# A nanobody against a DUF4176 protein from Allobaculum stercoricanis

The target is a DUF4176 domain-containing protein from *Allobaculum stercoricanis*, and the binder is a 126-residue nanobody.

Target sequence: MKDFLPLGTIVTLKGGSKRVMIVGRLQQETNNQMIYDYSAVCWPEGMIDSKQVYLFNHEDLAMIWFIGYQDQEEFEVRASLERECSKLNRQSTSL

Starting nanobody: QVQLVESGGGLVQAGGSLRLSCAVSGRTVSDFGIGWFRQAPGKEREFVAGIRKDDGSTYVADSAKGRFTISRDNAKNSVYLQMDSLKPEDTALYYCAAVAAAAIIGLESEYFYDYWGQGTQVTVSS

A model of the two together, with the target as the first chain:
């Protein structure tokens, strides 16, 4: 189980060059059973076209450029996401 | 440094075939999803075909469906675009592009891709 980064966090991915901003966590793609730790949009462009997002896992992160806002509400949501991730059998994040 | 180098372009008669190659250096090709784009003179660059990093599933634009096939060869660190039943309207400069994410939704958008090759010219004569 990985400790989720807060929304608004800006990262680069292993092998990648673009910065992306996390906008979703524990994301399921509608066309398959795949579950990803994060969805993100281009930084600084944002969502240029509707439903254009990157999907990736915590293991794919290379560098954190900015950590998003965190408060008690965010911590409570993060804890809930970690519980939900455990219930989903971690297929997107294990082995 | 990650680099992409396209090859295999050339002049071919309508109805013919070409295989384009995208050789990846600096990292393994399996670190990326790969997309092929093309640009004809006076037109915008458009998506042709792509292969996802996470499961290797492929996607081909409607204009090329049934005629073009994308594949990945990890041993040669390359991605291929097999183009069959070529038409004069396929004439364009063909680019490969790479993205590090496990997947992207909206593969057609060039703005997702981290790295781009210089392109290889395909010319289809009538």
């Amino acid at each position: 189980m990985k400790d989720f980064l807060p929304l608004g966090t800006i990262v680069t991915l292993k092998g990648g060059s673009k910065r992306v901003m996390i906008v979703g966590r524990l994301q399921q793609e509608t066309n398959n059973q795949m579950i990803y730790d994060y969805s993100a949009v281009c930084w600084p462009e944002g969502m240029i076209d509707s439903k254009q997002v990157y999907l990736f896992n915590h293991e794919d992160l290379a560098m954190i450029w900015f950590i998003g806002y965190q408060d008690q509400e965010e911590f409570e949501v993060r804890a809930s996401l970690e519980r939900e991730c455990s219930k989903l059998n971690r297929q997107s994040t294990s082995l | 440094q990650v680099q992409l180098v396209e090859s295999g372009g050339g002049l071919v008669q309508a109805g013919g075939s070409l295989r384009l190659s995208c050789a990846v250096s600096g990292r393994t090709v399996s670190d990326f999803g790969i997309g092929w784009f093309r640009q004809a003179p006076g037109k915008e660059r458009e998506f042709v075909a792509g292969i996802r990093k996470d499961d290797g599933s492929t996607y081909v634009a409607d204009s090329a469906k049934g005629r073009f096939t994308i594949s990945r060869d990890n041993a040669k660190n390359s991605v291929y675009l097999q183009m069959d039943s070529l038409k004069p309207e396929d004439t364009a400069l063909y680019y490969c592009a790479a993205v590090a994410a496990a997947a992207i939704i909206g593969l057609e958008s060039e703005y997702f891709y981290d790295y781009w090759g210089q392109g290889t010219q395909v010319t289809v004569s009538s």

Numbering runs sequentially along each chain and follows no antibody scheme. All structures and effects described here come from computation, and none has been measured in the laboratory.

The site includes a target strand running through Val53, Tyr54 and Leu55, the loop from Lys14 to Lys18, and a patch formed by Glu29, Tyr36 and Asp60. The nanobody's CDR3 pairs with the strand and reaches the loop, CDR2 faces the patch, and CDR1 touches the target's Gly15. Each mutant is compared with the baseline, the best design up to that point.

## The CDR1 edge and the CDR3 contacts

F32S is predicted to be deleterious. Phe32 of CDR1 rests against the target's Gly15, and with serine there the complex cannot be modelled with confidence. Glycine leaves its backbone exposed for a flat ring to cover, which a short, polar side chain probably cannot do.

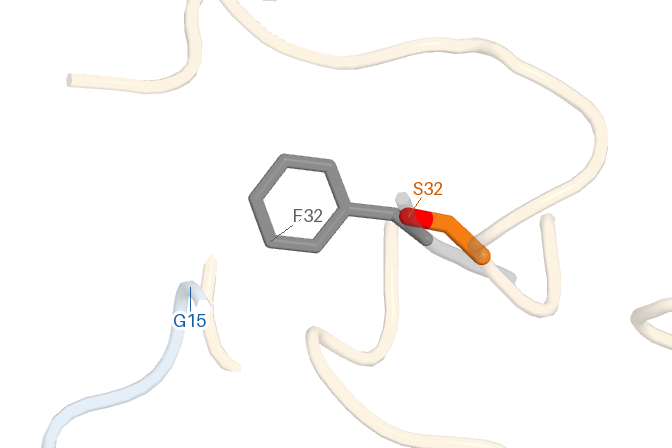
The F32S mutation beside the target's Gly15, with the old side chain in gray, the new one in orange and target residues in blue. Dashes in these pictures mark polar contacts in a single prediction; the text counts only contacts that most of the models share.

I105F also ranks worse. Ile105 of CDR3 lies against the target's Lys51, Val53 and Leu55 and makes a main-chain hydrogen bond with Val53. The mutant has no reliable binding mode, perhaps because a rigid ring fits less well than a compact, β-branched side chain that favors strand geometry.

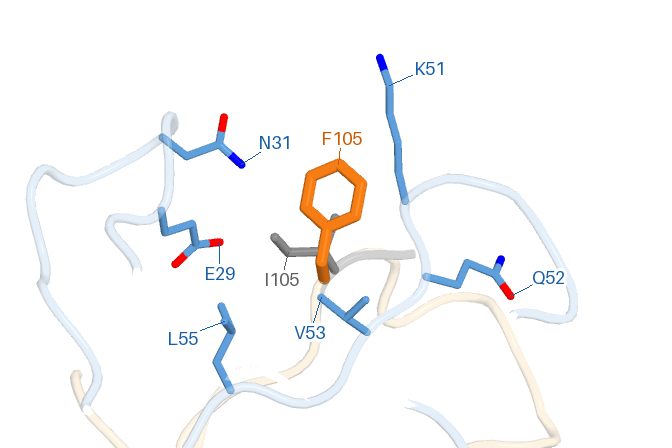
The I105F mutation with the target's Lys51, Val53 and Leu55.

S109N, further along CDR3, is predicted to be neutral. Asparagine keeps the serine's hydrogen bond to the target's Gln52 and adds some packing against it. Elsewhere, the binder's Phe112 picks up the target's Cys42, while its Ile104 loses Tyr54. The baseline keeps serine.

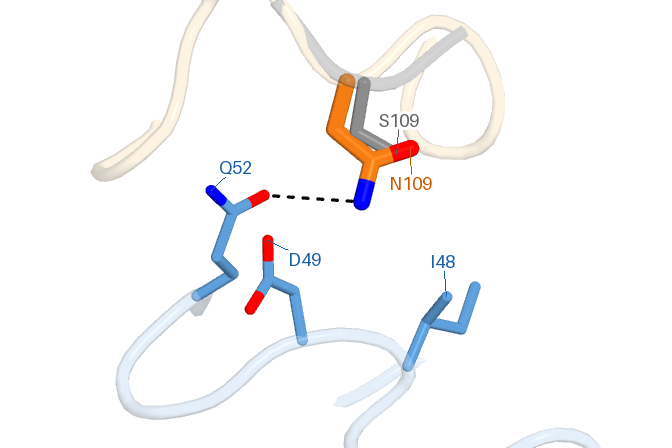
The S109N mutation with the target's Ile48, Asp49 and Gln52.

A101T brings a large predicted loss. The methyl group of Ala101 in CDR3 sits against the target's Tyr54, and the threonine mutant cannot be placed confidently. The space is likely too tight for a branch and a hydroxyl group.

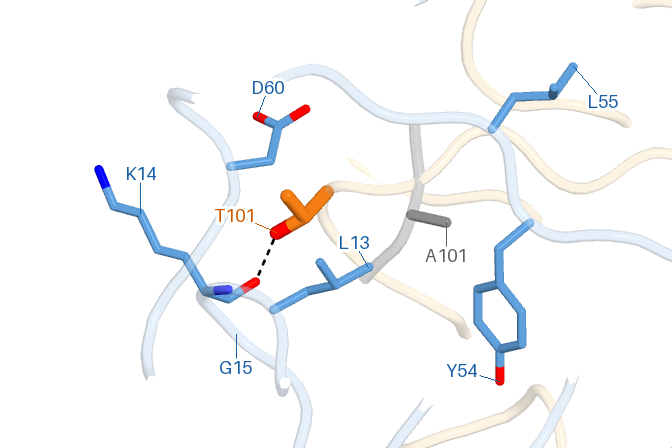
The A101T mutation with the target's Leu13, Tyr54 and Leu55.

F112L is predicted to be beneficial and becomes the baseline. Phe112 of CDR3 contacts the target's Gln52, Val53 and Tyr54, with a backbone hydrogen bond to Tyr54. Leucine keeps all of this except the Val53 contact. The contacts alone do not explain the gain, though a smaller, more flexible hydrophobic group may settle more easily against the strand.

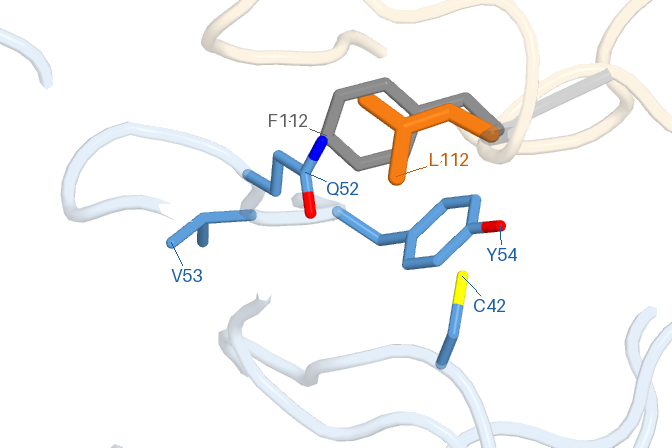
The F112L mutation with the target's Cys42, Gln52, Val53 and Tyr54.

## CDR2 and the flanks of the target strand

R52N ranks worse than this new baseline. Arg52 of CDR2 forms a salt bridge with the target's Glu29 and a hydrogen bond with Tyr36, whereas asparagine makes no persistent contact. It presumably lacks both the reach and the positive charge that this acidic spot calls for.

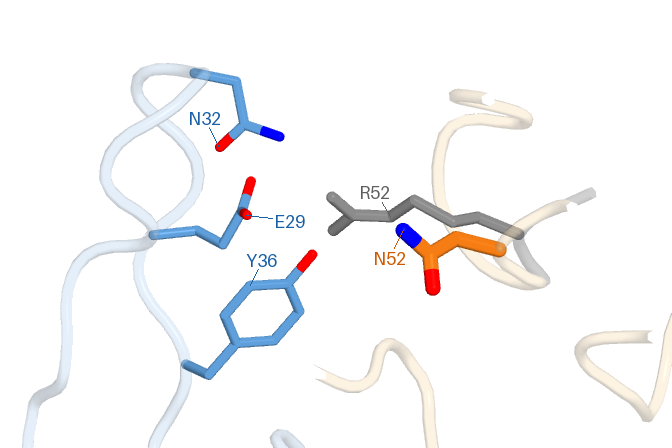
The R52N mutation with the target's Glu29, Asn32 and Tyr36.

With A103F, the predicted loss is large. Ala103 of CDR3 pairs with the target's Leu55 through the main chain and also packs against it. No credible complex emerges with phenylalanine, suggesting that the ring keeps the two backbones from closing together.

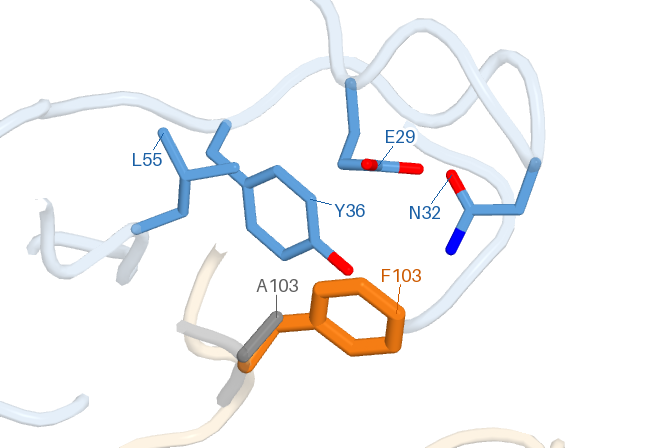
The A103F mutation with the target's Glu29, Tyr36 and Leu55.

F32M, back in CDR1, is predicted to be deleterious. In this baseline Phe32 only grazes the target's Gly15, and methionine has no stable contact. The binder's Arg27 shifts from Gly15 to the Lys14 backbone, and Ala102 and Ala103 gain some packing, but Arg52 and Asp54 lose their hydrogen bonds to the target's Tyr36. Since serine also ranks worse, the ring may matter more for supporting the binder's loops than for its own contact.

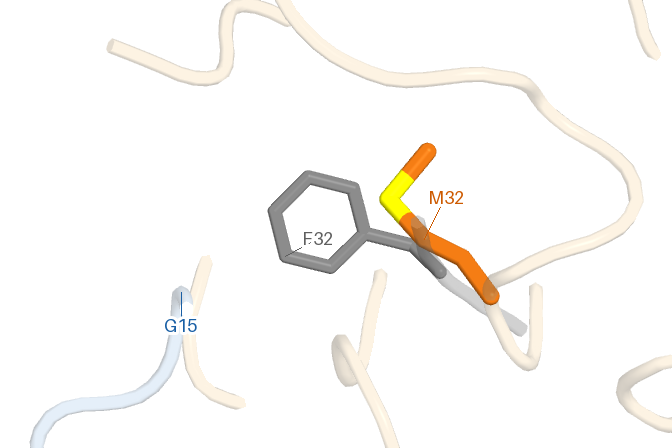
The F32M mutation beside the target's Gly15.

A102Y ranks far worse. Ala102 of CDR3 lies against the target's Tyr36 and hydrogen-bonds to Leu55, backbone to backbone. With tyrosine, the binder's placement becomes uncertain. As at the neighboring alanines, the likely reason is a lack of room.

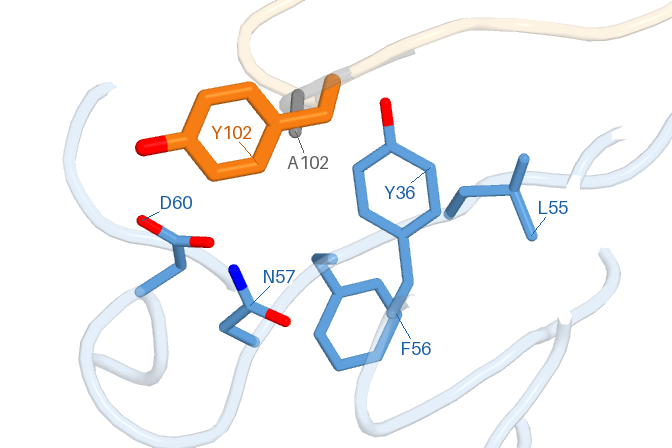
The A102Y mutation with the target's Tyr36, Leu55, Phe56 and Asp60.

I104L makes no appreciable difference to the ranking, so isoleucine stays. Both side chains at this CDR3 position pack against the target's Tyr54, which suggests that aliphatic bulk matters more here than the position of the branch.

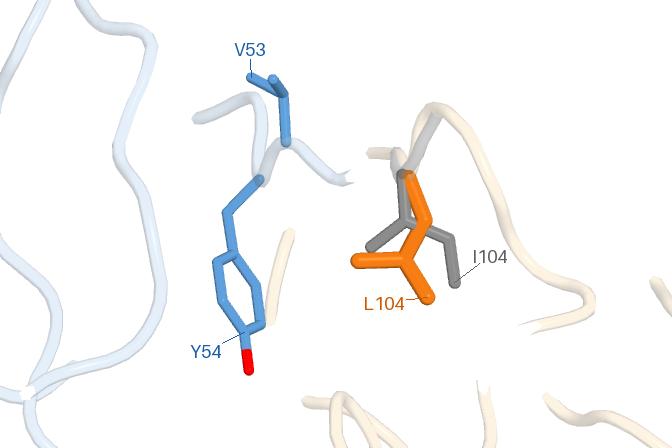
The I104L mutation with the target's Val53 and Tyr54.

## The target's Gly15 loop, Tyr36 patch and Gln52

D114Y is predicted to be strongly deleterious. Asp114 of CDR3 nestles against the target's Gly16 and hydrogen-bonds to Ser17 and to the backbone of both Ser17 and Lys18. A carboxylate is well suited to collecting a loop's backbone NH groups. Tyrosine probably cannot reproduce that arrangement, and the mutant yields no dependable model of the complex.

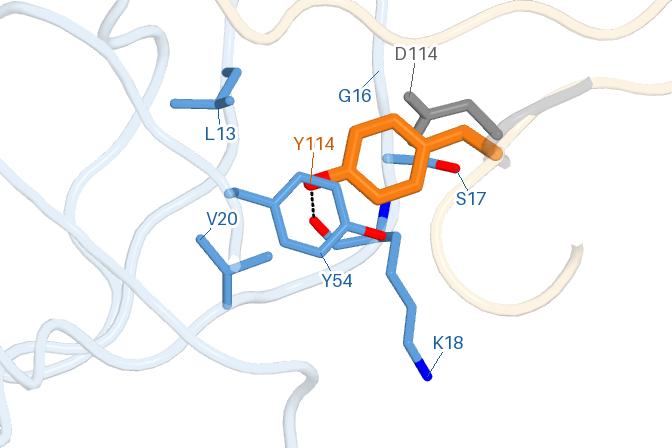
The D114Y mutation with the target's Gly16, Ser17 and Lys18.

D54Q in CDR2 is predicted to be neutral and is not kept. The aspartate's hydrogen bond to the target's Tyr36 gives way to glutamine packing on Met34 and Tyr36. Among other shifts, the binder's Lys53 bridges to the target's Asp60, while Arg52 loses its bond to Tyr36. The gains and losses appear to cancel.

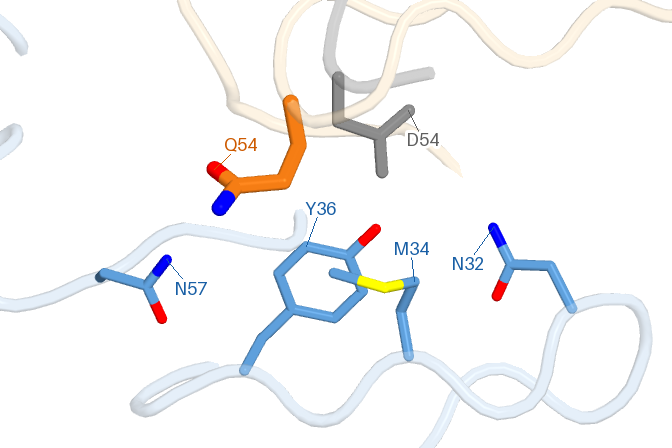
The D54Q mutation with the target's Met34 and Tyr36.

L112G gives a large predicted loss. Glycine retains the backbone hydrogen bond to the target's Tyr54 but gives up the leucine's packing on Gln52 and Tyr54, and the binder's Asp114 loses a hydrogen bond to Ser17. Together with F112L, this suggests that the position needs hydrophobic bulk, though not an aromatic ring. Glycine may also loosen CDR3.

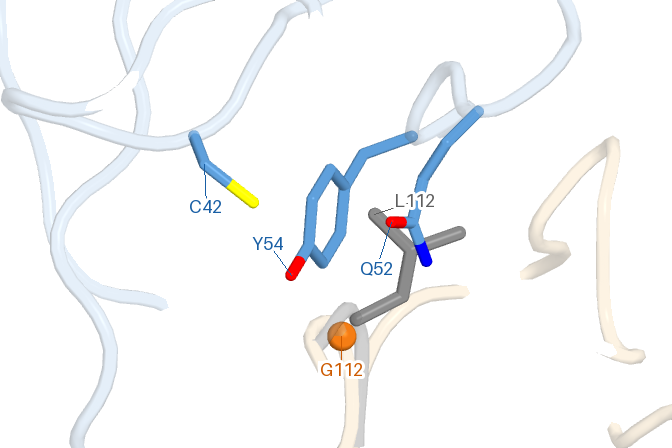
The L112G mutation with the target's Cys42, Gln52 and Tyr54.

D54K ranks worse. Lysine loses the aspartate's hydrogen bond to the target's Tyr36 and, unlike glutamine, finds no lasting contact to replace it. The binder's Lys53 bridges to Asp60 and Phe32 packs on Gly15, but Ile105 loses a contact with Glu29. Placing another positive charge beside the binder's Arg52 and Lys53 may add to the cost.

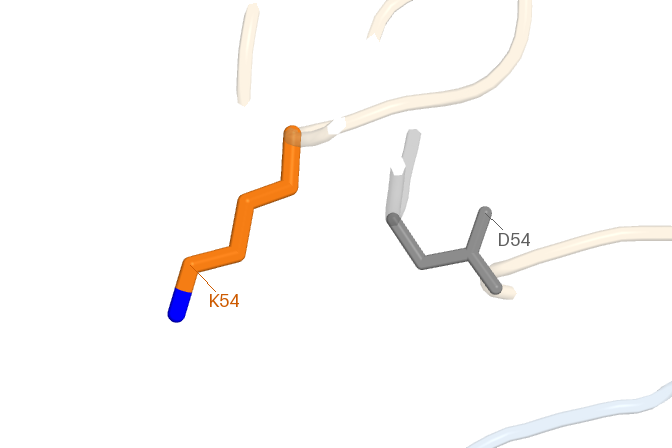
The D54K mutation, with the old binder superposed on the new pose and no target residue near enough to draw.

R27H in CDR1 leaves the ranking essentially unchanged, and arginine stays. Histidine lies against the target's Gly15 as arginine does, and the Phe32 packing and Lys53 salt bridge appear here too. This edge contact seems not to need a long, charged side chain.

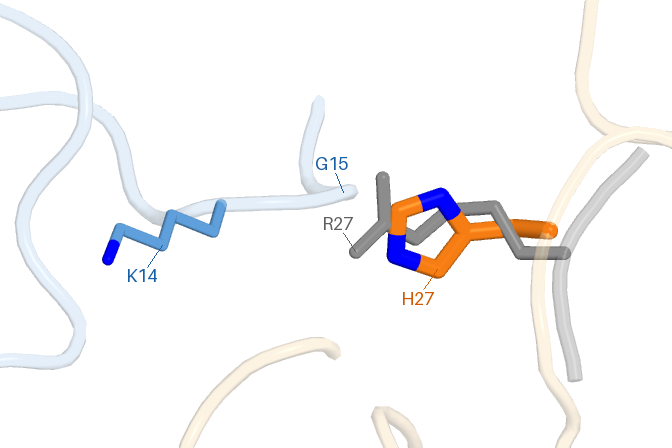
The R27H mutation with the target's Lys14 and Gly15.

S109D is likewise predicted to be neutral and is not carried forward. Aspartate preserves the serine's hydrogen bond and packing with the target's Gln52, but brings a negative charge close to its Asp49. Any repulsion seems mild or offset, perhaps by the salt bridge that again forms between the binder's Lys53 and the target's Asp60.

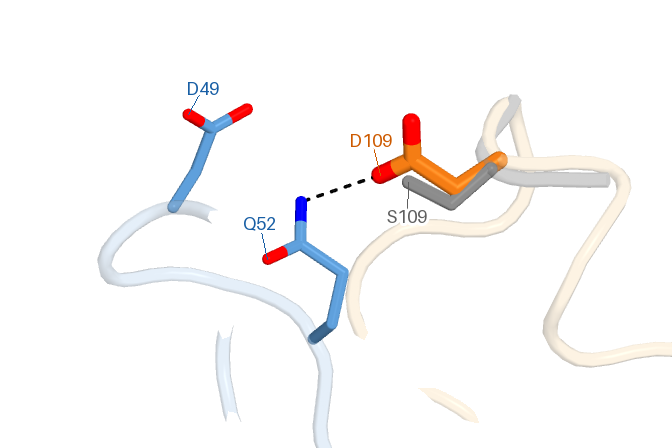
The S109D mutation with the target's Asp49 and Gln52.

D54G is a predicted loss. Glycine has no side chain to offer the target's Tyr36, and the binder's Arg52 loses its own hydrogen bond to that residue. Lys53 gains the Asp60 bridge, while Ile105 loses Glu29. Across aspartate, glutamine, lysine and glycine, the two that rank higher are those that stay in touch with Tyr36.

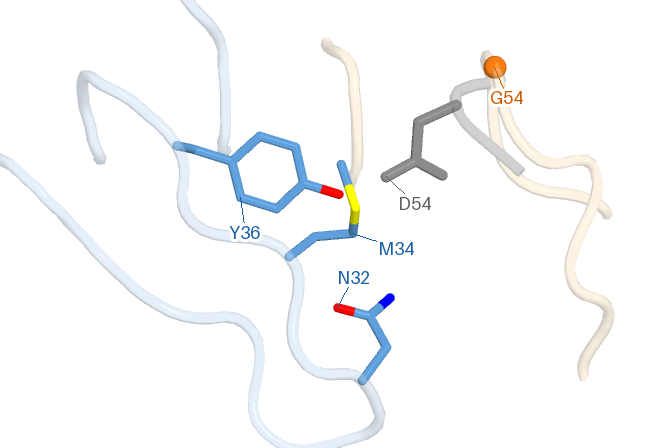
The D54G mutation with the target's Asn32, Met34 and Tyr36.

K53R ranks better and joins F112L in the baseline. Lys53 of CDR2, which bridges to the target's Asp60 in the starting design, only brushes it after F112L. Arginine restores the salt bridge, although Ile105 loses its Glu29 contact. Several mutants regain this bridge with lysine and rank no better, so the advantage may lie in the reach and two-pronged bonding of the guanidinium group.

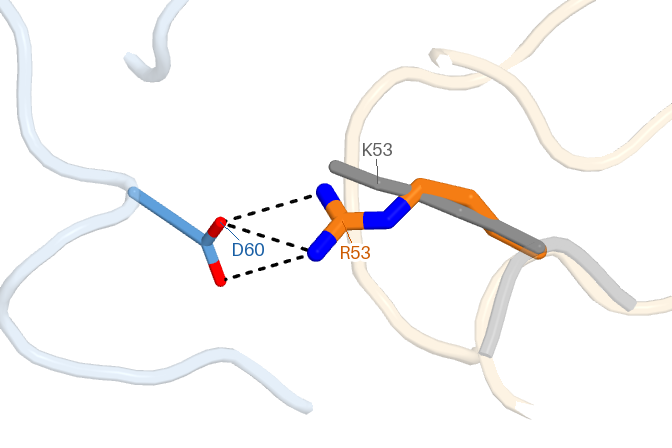
The K53R mutation facing the target's Asp60.

Y111F is predicted to be neutral, so tyrosine stays. Phenylalanine at this CDR3 position keeps the packing on the target's Cys42, Ile48 and Gln52 and the backbone hydrogen bond to Lys18. It loses the hydrogen bonds to Gln52 and the Ile48 backbone, implying that the ring contributes more than the hydroxyl.

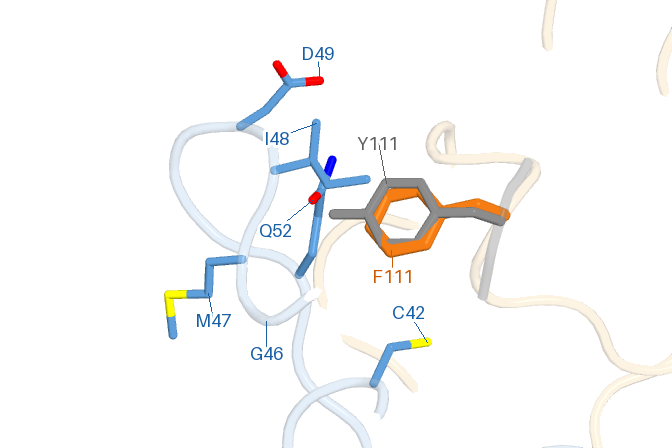
The Y111F mutation with the target's Cys42, Ile48 and Gln52.

## The whole interface

The best design carries K53R/F112L. It ranks far better than the start, and its interface is predicted with moderate confidence.

Final nanobody: QVQLVESGGGLVQAGGSLRLSCAVSGRTVSDFGIGWFRQAPGKEREFVAGIRRDDGSTYVADSAKGRFTISRDNAKNSVYLQMDSLKPEDTALYYCAAVAAAAIIGLESEYLYDYWGQGTQVTVSS

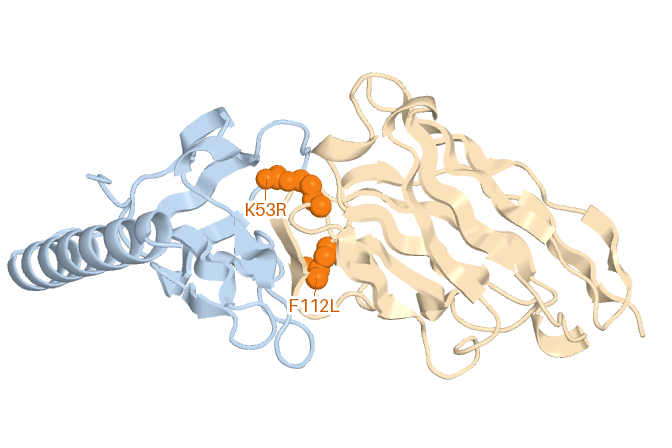
The final complex, with the target in pale blue, the binder in pale orange and the K53R/F112L side chains as orange spheres.

The predictions favor a CDR3 that pairs closely with the target's Val53 to Leu55, with alanines at binder positions 101 to 103 and aliphatic side chains at 104 and 105. Leucine is preferred at 112, against the target's Gln52 and Tyr54, and aspartate at 114, against the Gly16 to Lys18 loop. In CDR2, they favor arginines at 52 and 53 for the target's Glu29 and Asp60, and aspartate or glutamine at 54 for Tyr36. In CDR1, Phe32 is best retained.

There is more latitude at binder positions 27 (arginine or histidine), 109 (a small polar residue) and 111 (tyrosine or phenylalanine). The changes predicted to cost most are larger side chains at 101 to 103, tyrosine at 114 and glycine at 112. The models also argue against phenylalanine at 105 and against replacements at 52 or 54 that lose touch with the target.